Q: A cysteine sits on a strand at this binding site, with a leucine and a phenylalanine next in the chain. The target is a NUMOD4 domain-containing protein from Bacteroidota, and the binder is a 90-residue, three-helix minibinder.

Target sequence: MPQIRIYPNEQFKEIEFDYSLKLRYAISNKGRLISFSENIEDCRLLKGSLSDGYPIFSFRIKKDGKSISKCLFLYKLVAQYFIPKQSEDQTYVLHLDHSRNNDDINNLRWATKAEMIEHRNNSPNIIQARKNLIEHNLKADGRKLTITKVMLIKKILARPEQKTRLKMIAKQFGVSEMQIRRIASGENWGHIKI

Starting binder: GEEKEKESELIFEYLVRLYIQIIERIDRYVEEGKVDAFLVIRFEKALEDAEILTESFESYLSPDMKIFLKELYEEVKRRLEKFKEKAEEQ

Predicted starting complex, target first:
Amino acid sequence: MPQIRIYPNEQFKEIEFDYSLKLRYAISNKGRLISFSENIEDCRLLKGSLSDGYPIFSFRIKKDGKSISKCLFLYKLVAQYFIPKQSEDQTYVLHLDHSRNNDDINNLRWATKAEMIEHRNNSPNIIQARKNLIEHNLKADGRKLTITKVMLIKKILARPEQKTRLKMIAKQFGVSEMQIRRIASGENWGHIKI
Amino acid sequence: GEEKEKESELIFEYLVRLYIQIIERIDRYVEEGKVDAFLVIRFEKALEDAEILTESFESYLSPDMKIFLKELYEEVKRRLEKFKEKAEEQ
Repeated sequence: MPQIRIYPNEQFKEIEFDYSLKLRYAISNKGRLISFSENIEDCRLLKGSLSDGYPIFSFRIKKDGKSISKCLFLYKLVAQYFIPKQSEDQTYVLHLDHSRNNDDINNLRWATKAEMIEHRNNSPNIIQARKNLIEHNLKADGRKLTITKVMLIKKILARPEQKTRLKMIAKQFGVSEMQIRRIASGENWGHIKI
Repeated sequence: GEEKEKESELIFEYLVRLYIQIIERIDRYVEEGKVDAFLVIRFEKALEDAEILTESFESYLSPDMKIFLKELYEEVKRRLEKFKEKAEEQ
């Protein structure tokens, strides 16, 4: 008898790995993850953690004598094991209800990039993000230069076949065109190389 | 017209900030020695989301803006690949 209650119409499929693991794992068409050793009937339900609201599977493998951590999204595993693709250009997985944690196969679909874009354009979060984008950018001033930003600016300026307007660079990094010119000439931040 | 040019520039500035924020976060975690597989998939998802959003705004972007955003995308990808390599060394 399984250690967990199986939902109606729930199926589990064992996850295939290219390498050896201490335990075996299976994913269900309802988005549940289990671990077991010899007998799937002695399985344990893994409640896992979330990455920005998305359920994840964390595990370790052995490669070349080293222990390496791996992490996968459950919704991608569910789609991989339970949902056939209609074409090879369907490389994205959608949540139909725009949730992040409803990984039931009835809520998941393989999609092309174009379909993902259209789906995202209809989400409540994107509608609000577009509104906030205009308001936020109007108030986004005074960001100071960091070593990271200076390195990015220098890389952009150093590209021999690419000319980006200094005005655009200055605006994006929150500085004046004169500051960009001084970075380019080495007058400012000359000690930062490439 | 003029309103469309202003909206285009605001959208571009926001998209640029998304990519720069990812780069700064990657660099900060590397500097702090806090590199793991959880952060790898988090940053991969963040880059994917930024790219999808960039493409959803494609009609607002000039050719020069698209080139600049592509350069930032490639810079994030390069840093993320190094980040992934470091995570595998753990």

What kind of evidence is there?

A: All structures and outcomes here are computed estimates of the interface and its quality, unsupported by any experiment. Each variant is compared with the current lead, initially the starting binder.

Q: What comes of changing the binder's Leu10 to Ile, Ala37 to Gly and Phe57 to Met?

A: The variant underperforms in silico. Ile10 moves from target Leu138 to Leu133, Gly37 largely lets go of target Ser69 and Lys70, and Met57 leaves target Arg130. The binder also shifts, and no single substitution can be blamed.

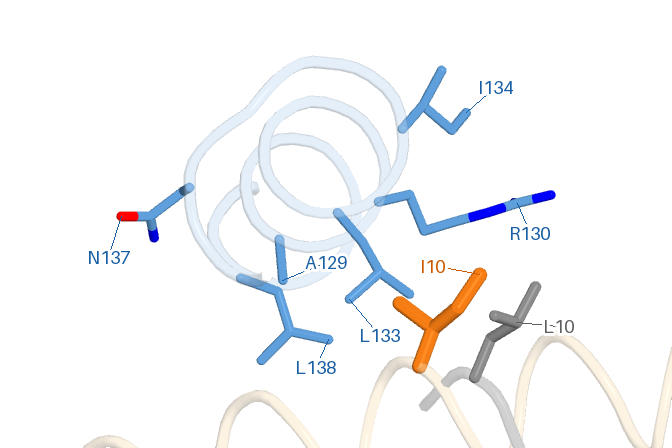
Leu10 to Ile, with the old side chain gray, the new one orange and target residues, including Leu133 and Leu138, blue. Each close-up shows one of several predicted models, with close polar atoms joined by dashes; a bond that most other predictions lack is treated as absent in the text.

Q: And Ile41 to Met, in helix 2?

A: Predicted affinity decreases. Isoleucine rests on the target's strand residues Ile56, Cys71 and Phe73; methionine keeps these and adds Leu72, while binder Leu10 loses target Leu138. The local contacts don't explain the decline, though methionine's flexibility may carry a cost.

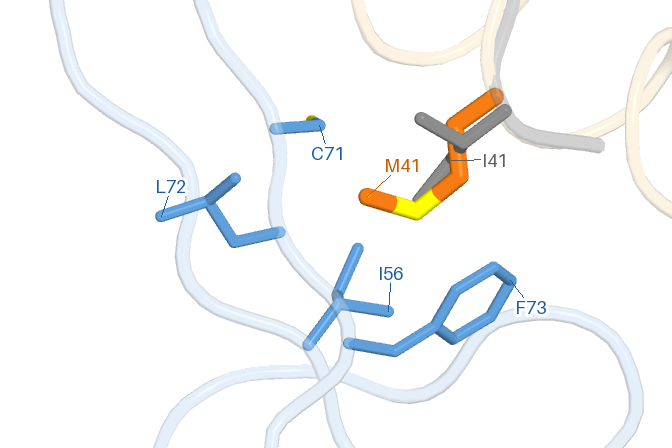
Ile41 to Met, with target Ile56, Cys71, Leu72 and Phe73.

Q: What about Arg17 to Leu, in helix 1?

A: It is predicted to be neutral. Arginine only grazes target Asn137 and Ala140, and leucine finds no lasting partner, so there is probably little to lose at this position.

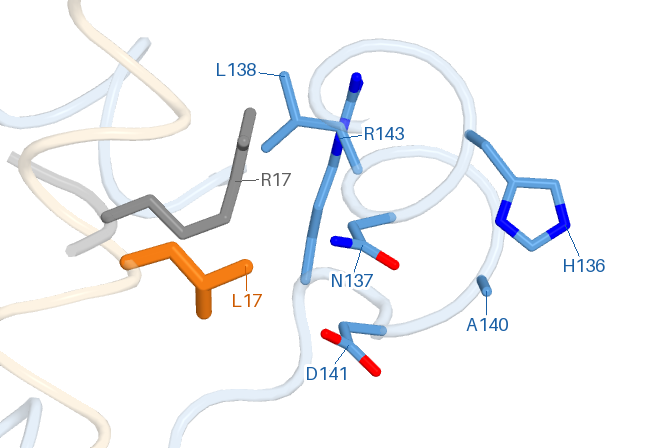
Arg17 to Leu, near target Asn137 and Ala140.

Q: How does Phe57 to Leu fare?

A: It performs about equally in silico. Phenylalanine lies against target Arg130, whereas leucine makes no stable contact, suggesting that the ring is dispensable.

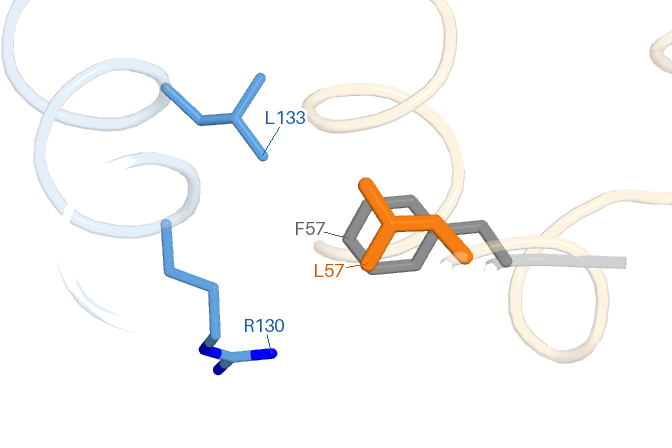
Phe57 to Leu, with target Arg130 and Leu133.

Q: And Glu88 to Phe, in helix 3?

A: That is predicted to be deleterious. Both side chains touch target Ile68, but only glutamate forms a salt bridge with target Lys70. The cost could come from the bulky ring rather than simply from the missing charge.

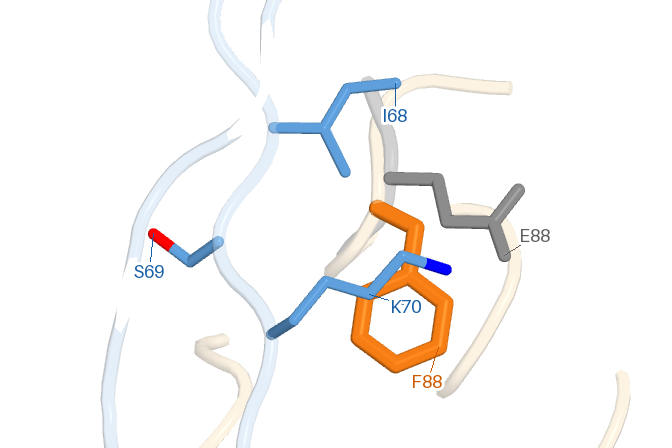
Glu88 to Phe, beside target Ile68, Ser69 and Lys70.

Q: Suppose Leu10 to Ile comes with Glu13 to Ile and Phe68 to Met?

A: Predicted affinity holds about level, although the binder repositions. Ile10 touches target Asn137 as well as Leu138, Ile13 gives up a salt bridge to target Lys171, and Met68 trades target Ile156 and Thr164 for Leu152. Gains and losses may cancel. The starting binder remains the current lead.

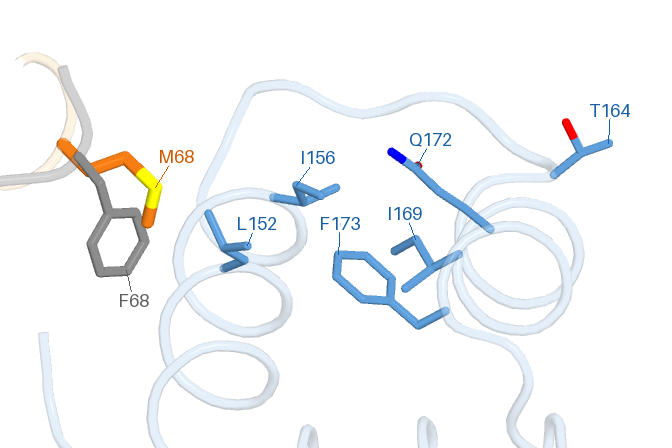
Phe68 to Met, with target Leu152, Ile156 and Thr164.

Q: What does Phe38 to Arg do, in helix 2?

A: It outperforms the starting binder in silico and becomes the current lead. Phenylalanine lies against target Ser51 and Ile56; arginine lies against Ile56 and Cys71, and nearby binder Ile41 picks up target Leu72. Arginine's long carbon stem plausibly supplies the packing while its charged tip tolerates water.

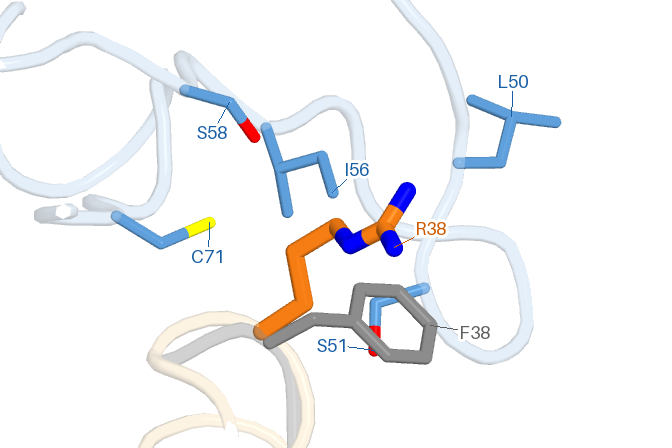
Phe38 to Arg, with target Ser51, Ile56 and Cys71.

Q: On that background, what about Glu9 to Gln with Ile41 to Arg?

A: Predicted affinity decreases sharply. As the binder shifts, Gln9 replaces a salt bridge to target Lys171 with a hydrogen bond to the backbone of target Gln172 and contact with Phe173. Arg41 hydrogen-bonds to the backbone of target Cys71 and keeps Phe73, but loses Leu72. A charge on this hydrophobic patch is a likely penalty, though neither substitution is isolated.

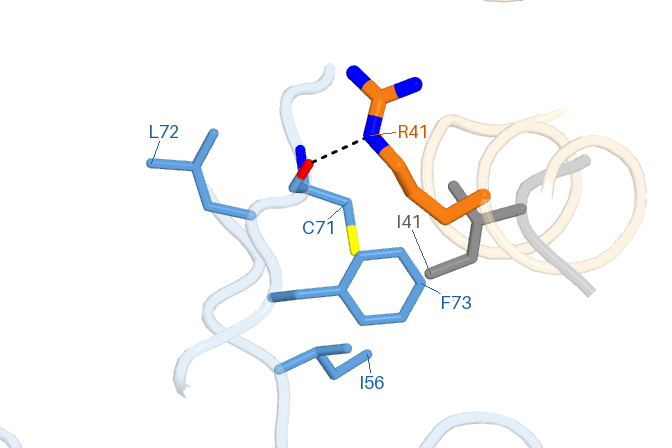
Ile41 to Arg, with target Cys71, Leu72 and Phe73.

Q: And Ile20 to Met, in helix 1?

A: The prediction is neutral. Isoleucine touches target Lys149 and Phe173, while methionine has no consistent partner and the binder settles differently. The contacts don't show why this costs so little.

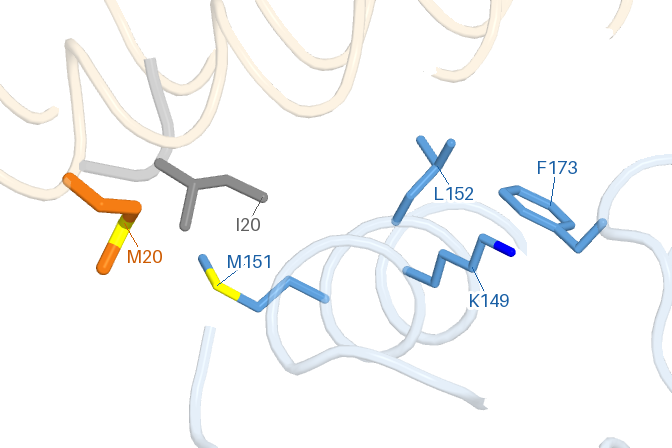
Ile20 to Met, near target Lys149, Leu152 and Phe173.

Q: How do Leu10 to Gly, Arg42 to Gly and Ile52 to Val do together?

A: They underperform in silico. Gly10 loses target Ile134, Gly42 loses the salt bridge to target Asp52, and Val52 keeps target Met116, Ile117 and Arg120 but no longer reaches Tyr92. All three side chains shrink, and glycine tends to destabilize helices, so several causes are possible.

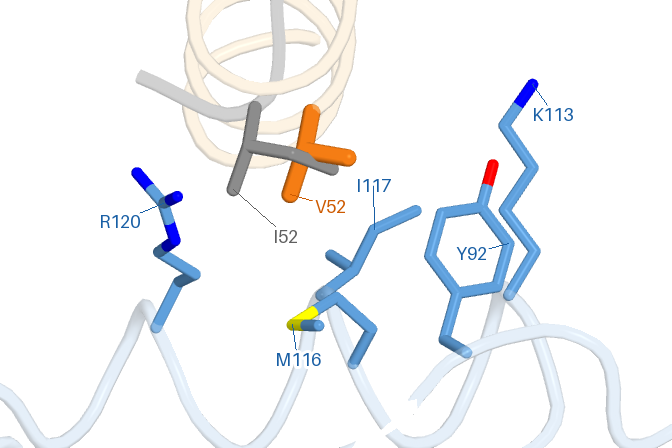
Ile52 to Val, with target Tyr92, Met116, Ile117 and Arg120.

Q: What about Leu10 to Ile, Ile41 to Leu and Ile52 to Leu?

A: The combination is predicted to be beneficial, and all three join Arg38 in the current lead. Ile10 moves from target Ile134 to Asn137 and Leu138. Leu41 adds target Ile56 to Cys71, Leu72 and Phe73, while Leu52 keeps the same partners. The binder shifts, bringing its Lys6 to target Leu138 and its Glu7 to target Ile134. These swaps change branching while preserving size, so better shape matching is a reasonable inference for the set.

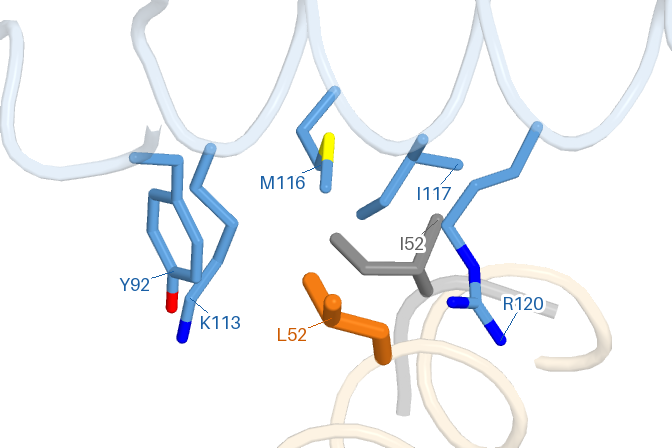
Ile52 to Leu, with target Tyr92, Met116, Ile117 and Arg120.

Q: And Arg17 to Ala, Arg38 to His and Lys45 to Pro?

A: This variant underperforms by a wide margin in silico, and no reliable bound arrangement emerges. In the current lead, Arg17 just brushes target Thr148, Arg38 touches target Ile56 and hydrogen-bonds to the backbone of target Leu50, and Lys45 lies across target Tyr54 and Phe73. Proline may disrupt helix 2, but its effect can't be separated from the others.

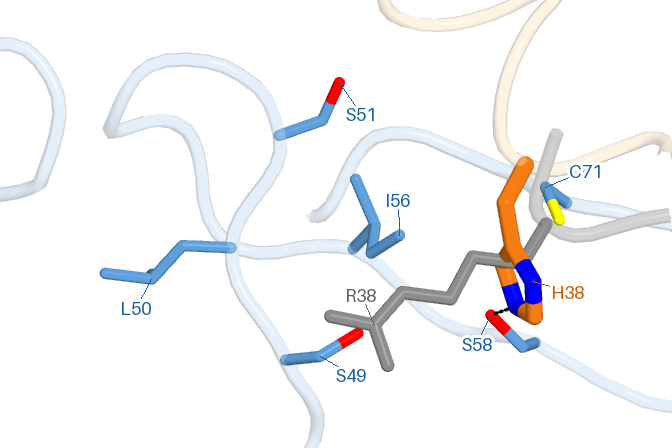
Arg38 to His, with target Leu50, Ile56 and Cys71.

Q: What follows from Ile10 to Met, Asp49 to Trp and Glu55 to Asp?

A: Predicted affinity decreases. Met10 keeps target Asn137 but loses Leu138. Trp49 leans on target Arg120 where aspartate makes a salt bridge, and the shorter Asp55 still pairs with target Lys113 but misses Ile117. The binder also moves, and its Lys6 and Glu7 lose their contacts, which may contribute.

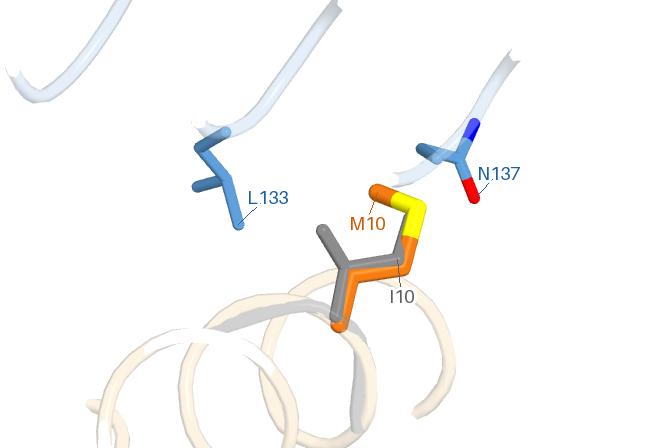
Ile10 to Met near target Leu133 and Asn137, with the old binder overlaid on the new pose.

Q: How about Glu9 to Arg with Phe57 to Glu?

A: Predicted affinity increases, and both substitutions enter the current lead. Glu9 has no regular partner at this stage, whereas Arg9 reaches target Phe173 and Gly174. Glu57 preserves phenylalanine's contact with target Arg130 and adds a salt bridge to it. The binder readjusts, placing its Phe12 against target Gln172 and Phe173. Longer reach, complementary charge or both could account for the gain.

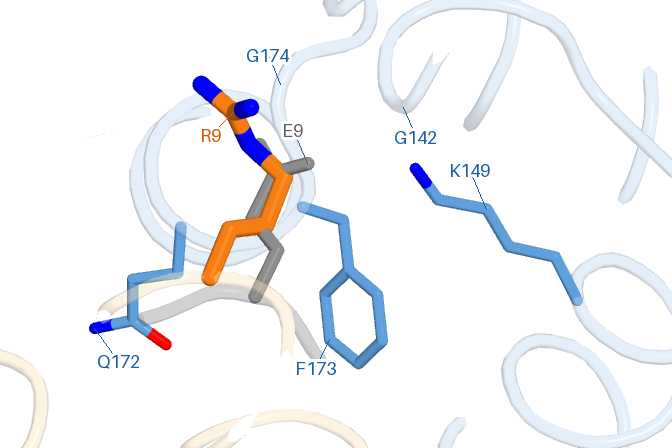
Glu9 to Arg, with target Gln172, Phe173 and Gly174.

Q: And Asp49 to Met with Asp64 to Leu?

A: The pair is predicted to be neutral and isn't kept. Met49 gives up the salt bridge to target Arg120. In helix 3, Leu64 touches target Gln172 but loses the backbone hydrogen bond to it and the contact with target Met168. A new hydrogen bond from binder Lys45 to target Tyr75 may compensate.

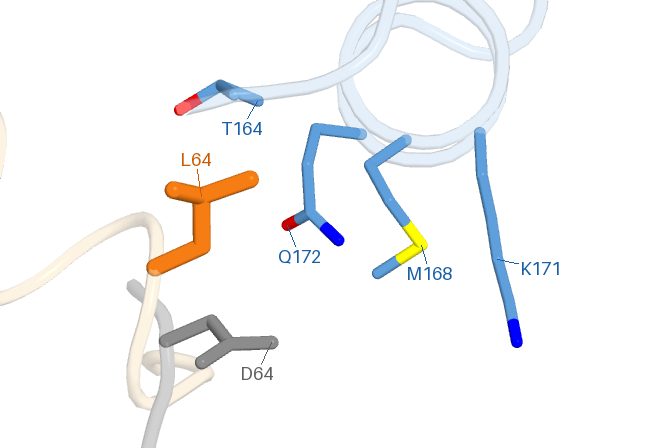
Asp64 to Leu, near target Met168 and Gln172.

Q: What of Asp49 to Thr with Glu88 to Leu?

A: In silico, it roughly ties with the current lead. The salt bridges to target Arg120 and Lys70 both disappear, while binder Lys45 again bonds to target Tyr75. Neither bridge seems essential here, which hints that the earlier Phe88 penalty involves more than charge.

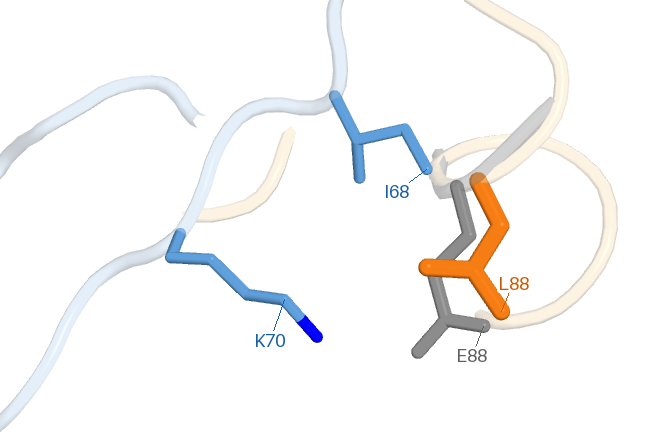
Glu88 to Leu, with target Ile68 and Lys70.

Q: What happens with Arg42 to Tyr, in helix 2?

A: Predicted affinity is essentially unchanged, so arginine stays. Tyrosine still rests against target Asp52 but cannot form arginine's salt bridge. Covering that spot may matter more than pairing its charge.

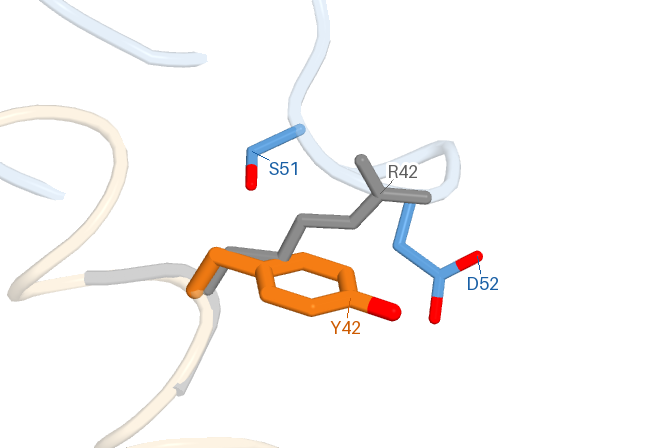
Arg42 to Tyr, beside target Ser51 and Asp52.

Q: And Ile11 to Gly, in helix 1?

A: The substitution is predicted to be deleterious. Isoleucine meets target Ile134, and glycine has no side chain to do so. The binder shifts, its Lys6, Glu7 and Arg9 losing target Leu138, Ile134 and Gly174 respectively, despite new contacts farther along the helix. Ile11 probably helps seat this end of helix 1.

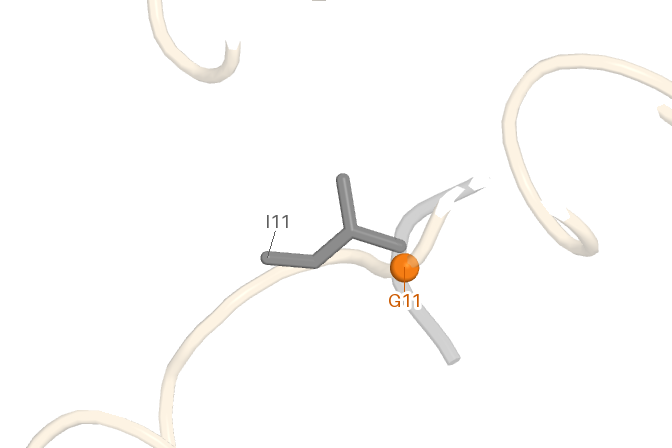
Ile11 to Gly, with the old binder overlaid on the new pose and no target residue close enough to draw.

Q: Which design comes out best overall?

A: The current lead, which far outperforms the start in silico and has a confidently predicted interface. It carries Glu9 to Arg, Leu10 to Ile, Phe38 to Arg, Ile41 to Leu, Ile52 to Leu and Phe57 to Glu.

Final binder: GEEKEKESRIIFEYLVRLYIQIIERIDRYVEEGKVDARLVLRFEKALEDAELLTESEESYLSPDMKIFLKELYEEVKRRLEKFKEKAEEQ

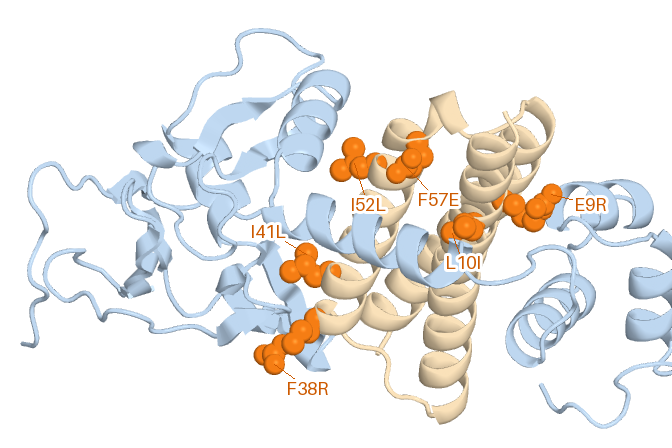
The whole final complex, with the target pale blue, the binder pale orange and side chains that differ from the start as orange spheres.

Q: So what does this target want from a binder?

A: The predictions favor branched hydrophobic side chains on three patches: binder Leu41 on target Cys71, Leu72 and Phe73; binder Leu52 on target Tyr92, Met116 and Ile117; and binder Ile10 and Ile11 along the target helix bearing Ile134 and Leu138. Around these they favor charged residues that also pack: binder Arg38 on target Ile56, binder Arg9 on target Phe173, and binder Glu57 against target Arg130. Among the retained substitutions, only Arg38 shows its predicted benefit alone.

They tolerate leucine at binder position 17, methionine at 20, and the loss of several salt bridges. They disfavor methionine at 41, phenylalanine at 88 and glycine at 11. Judging less certainly from combined substitutions, they also argue against a charge at 41, proline at 45, and trimming other interface residues to glycine.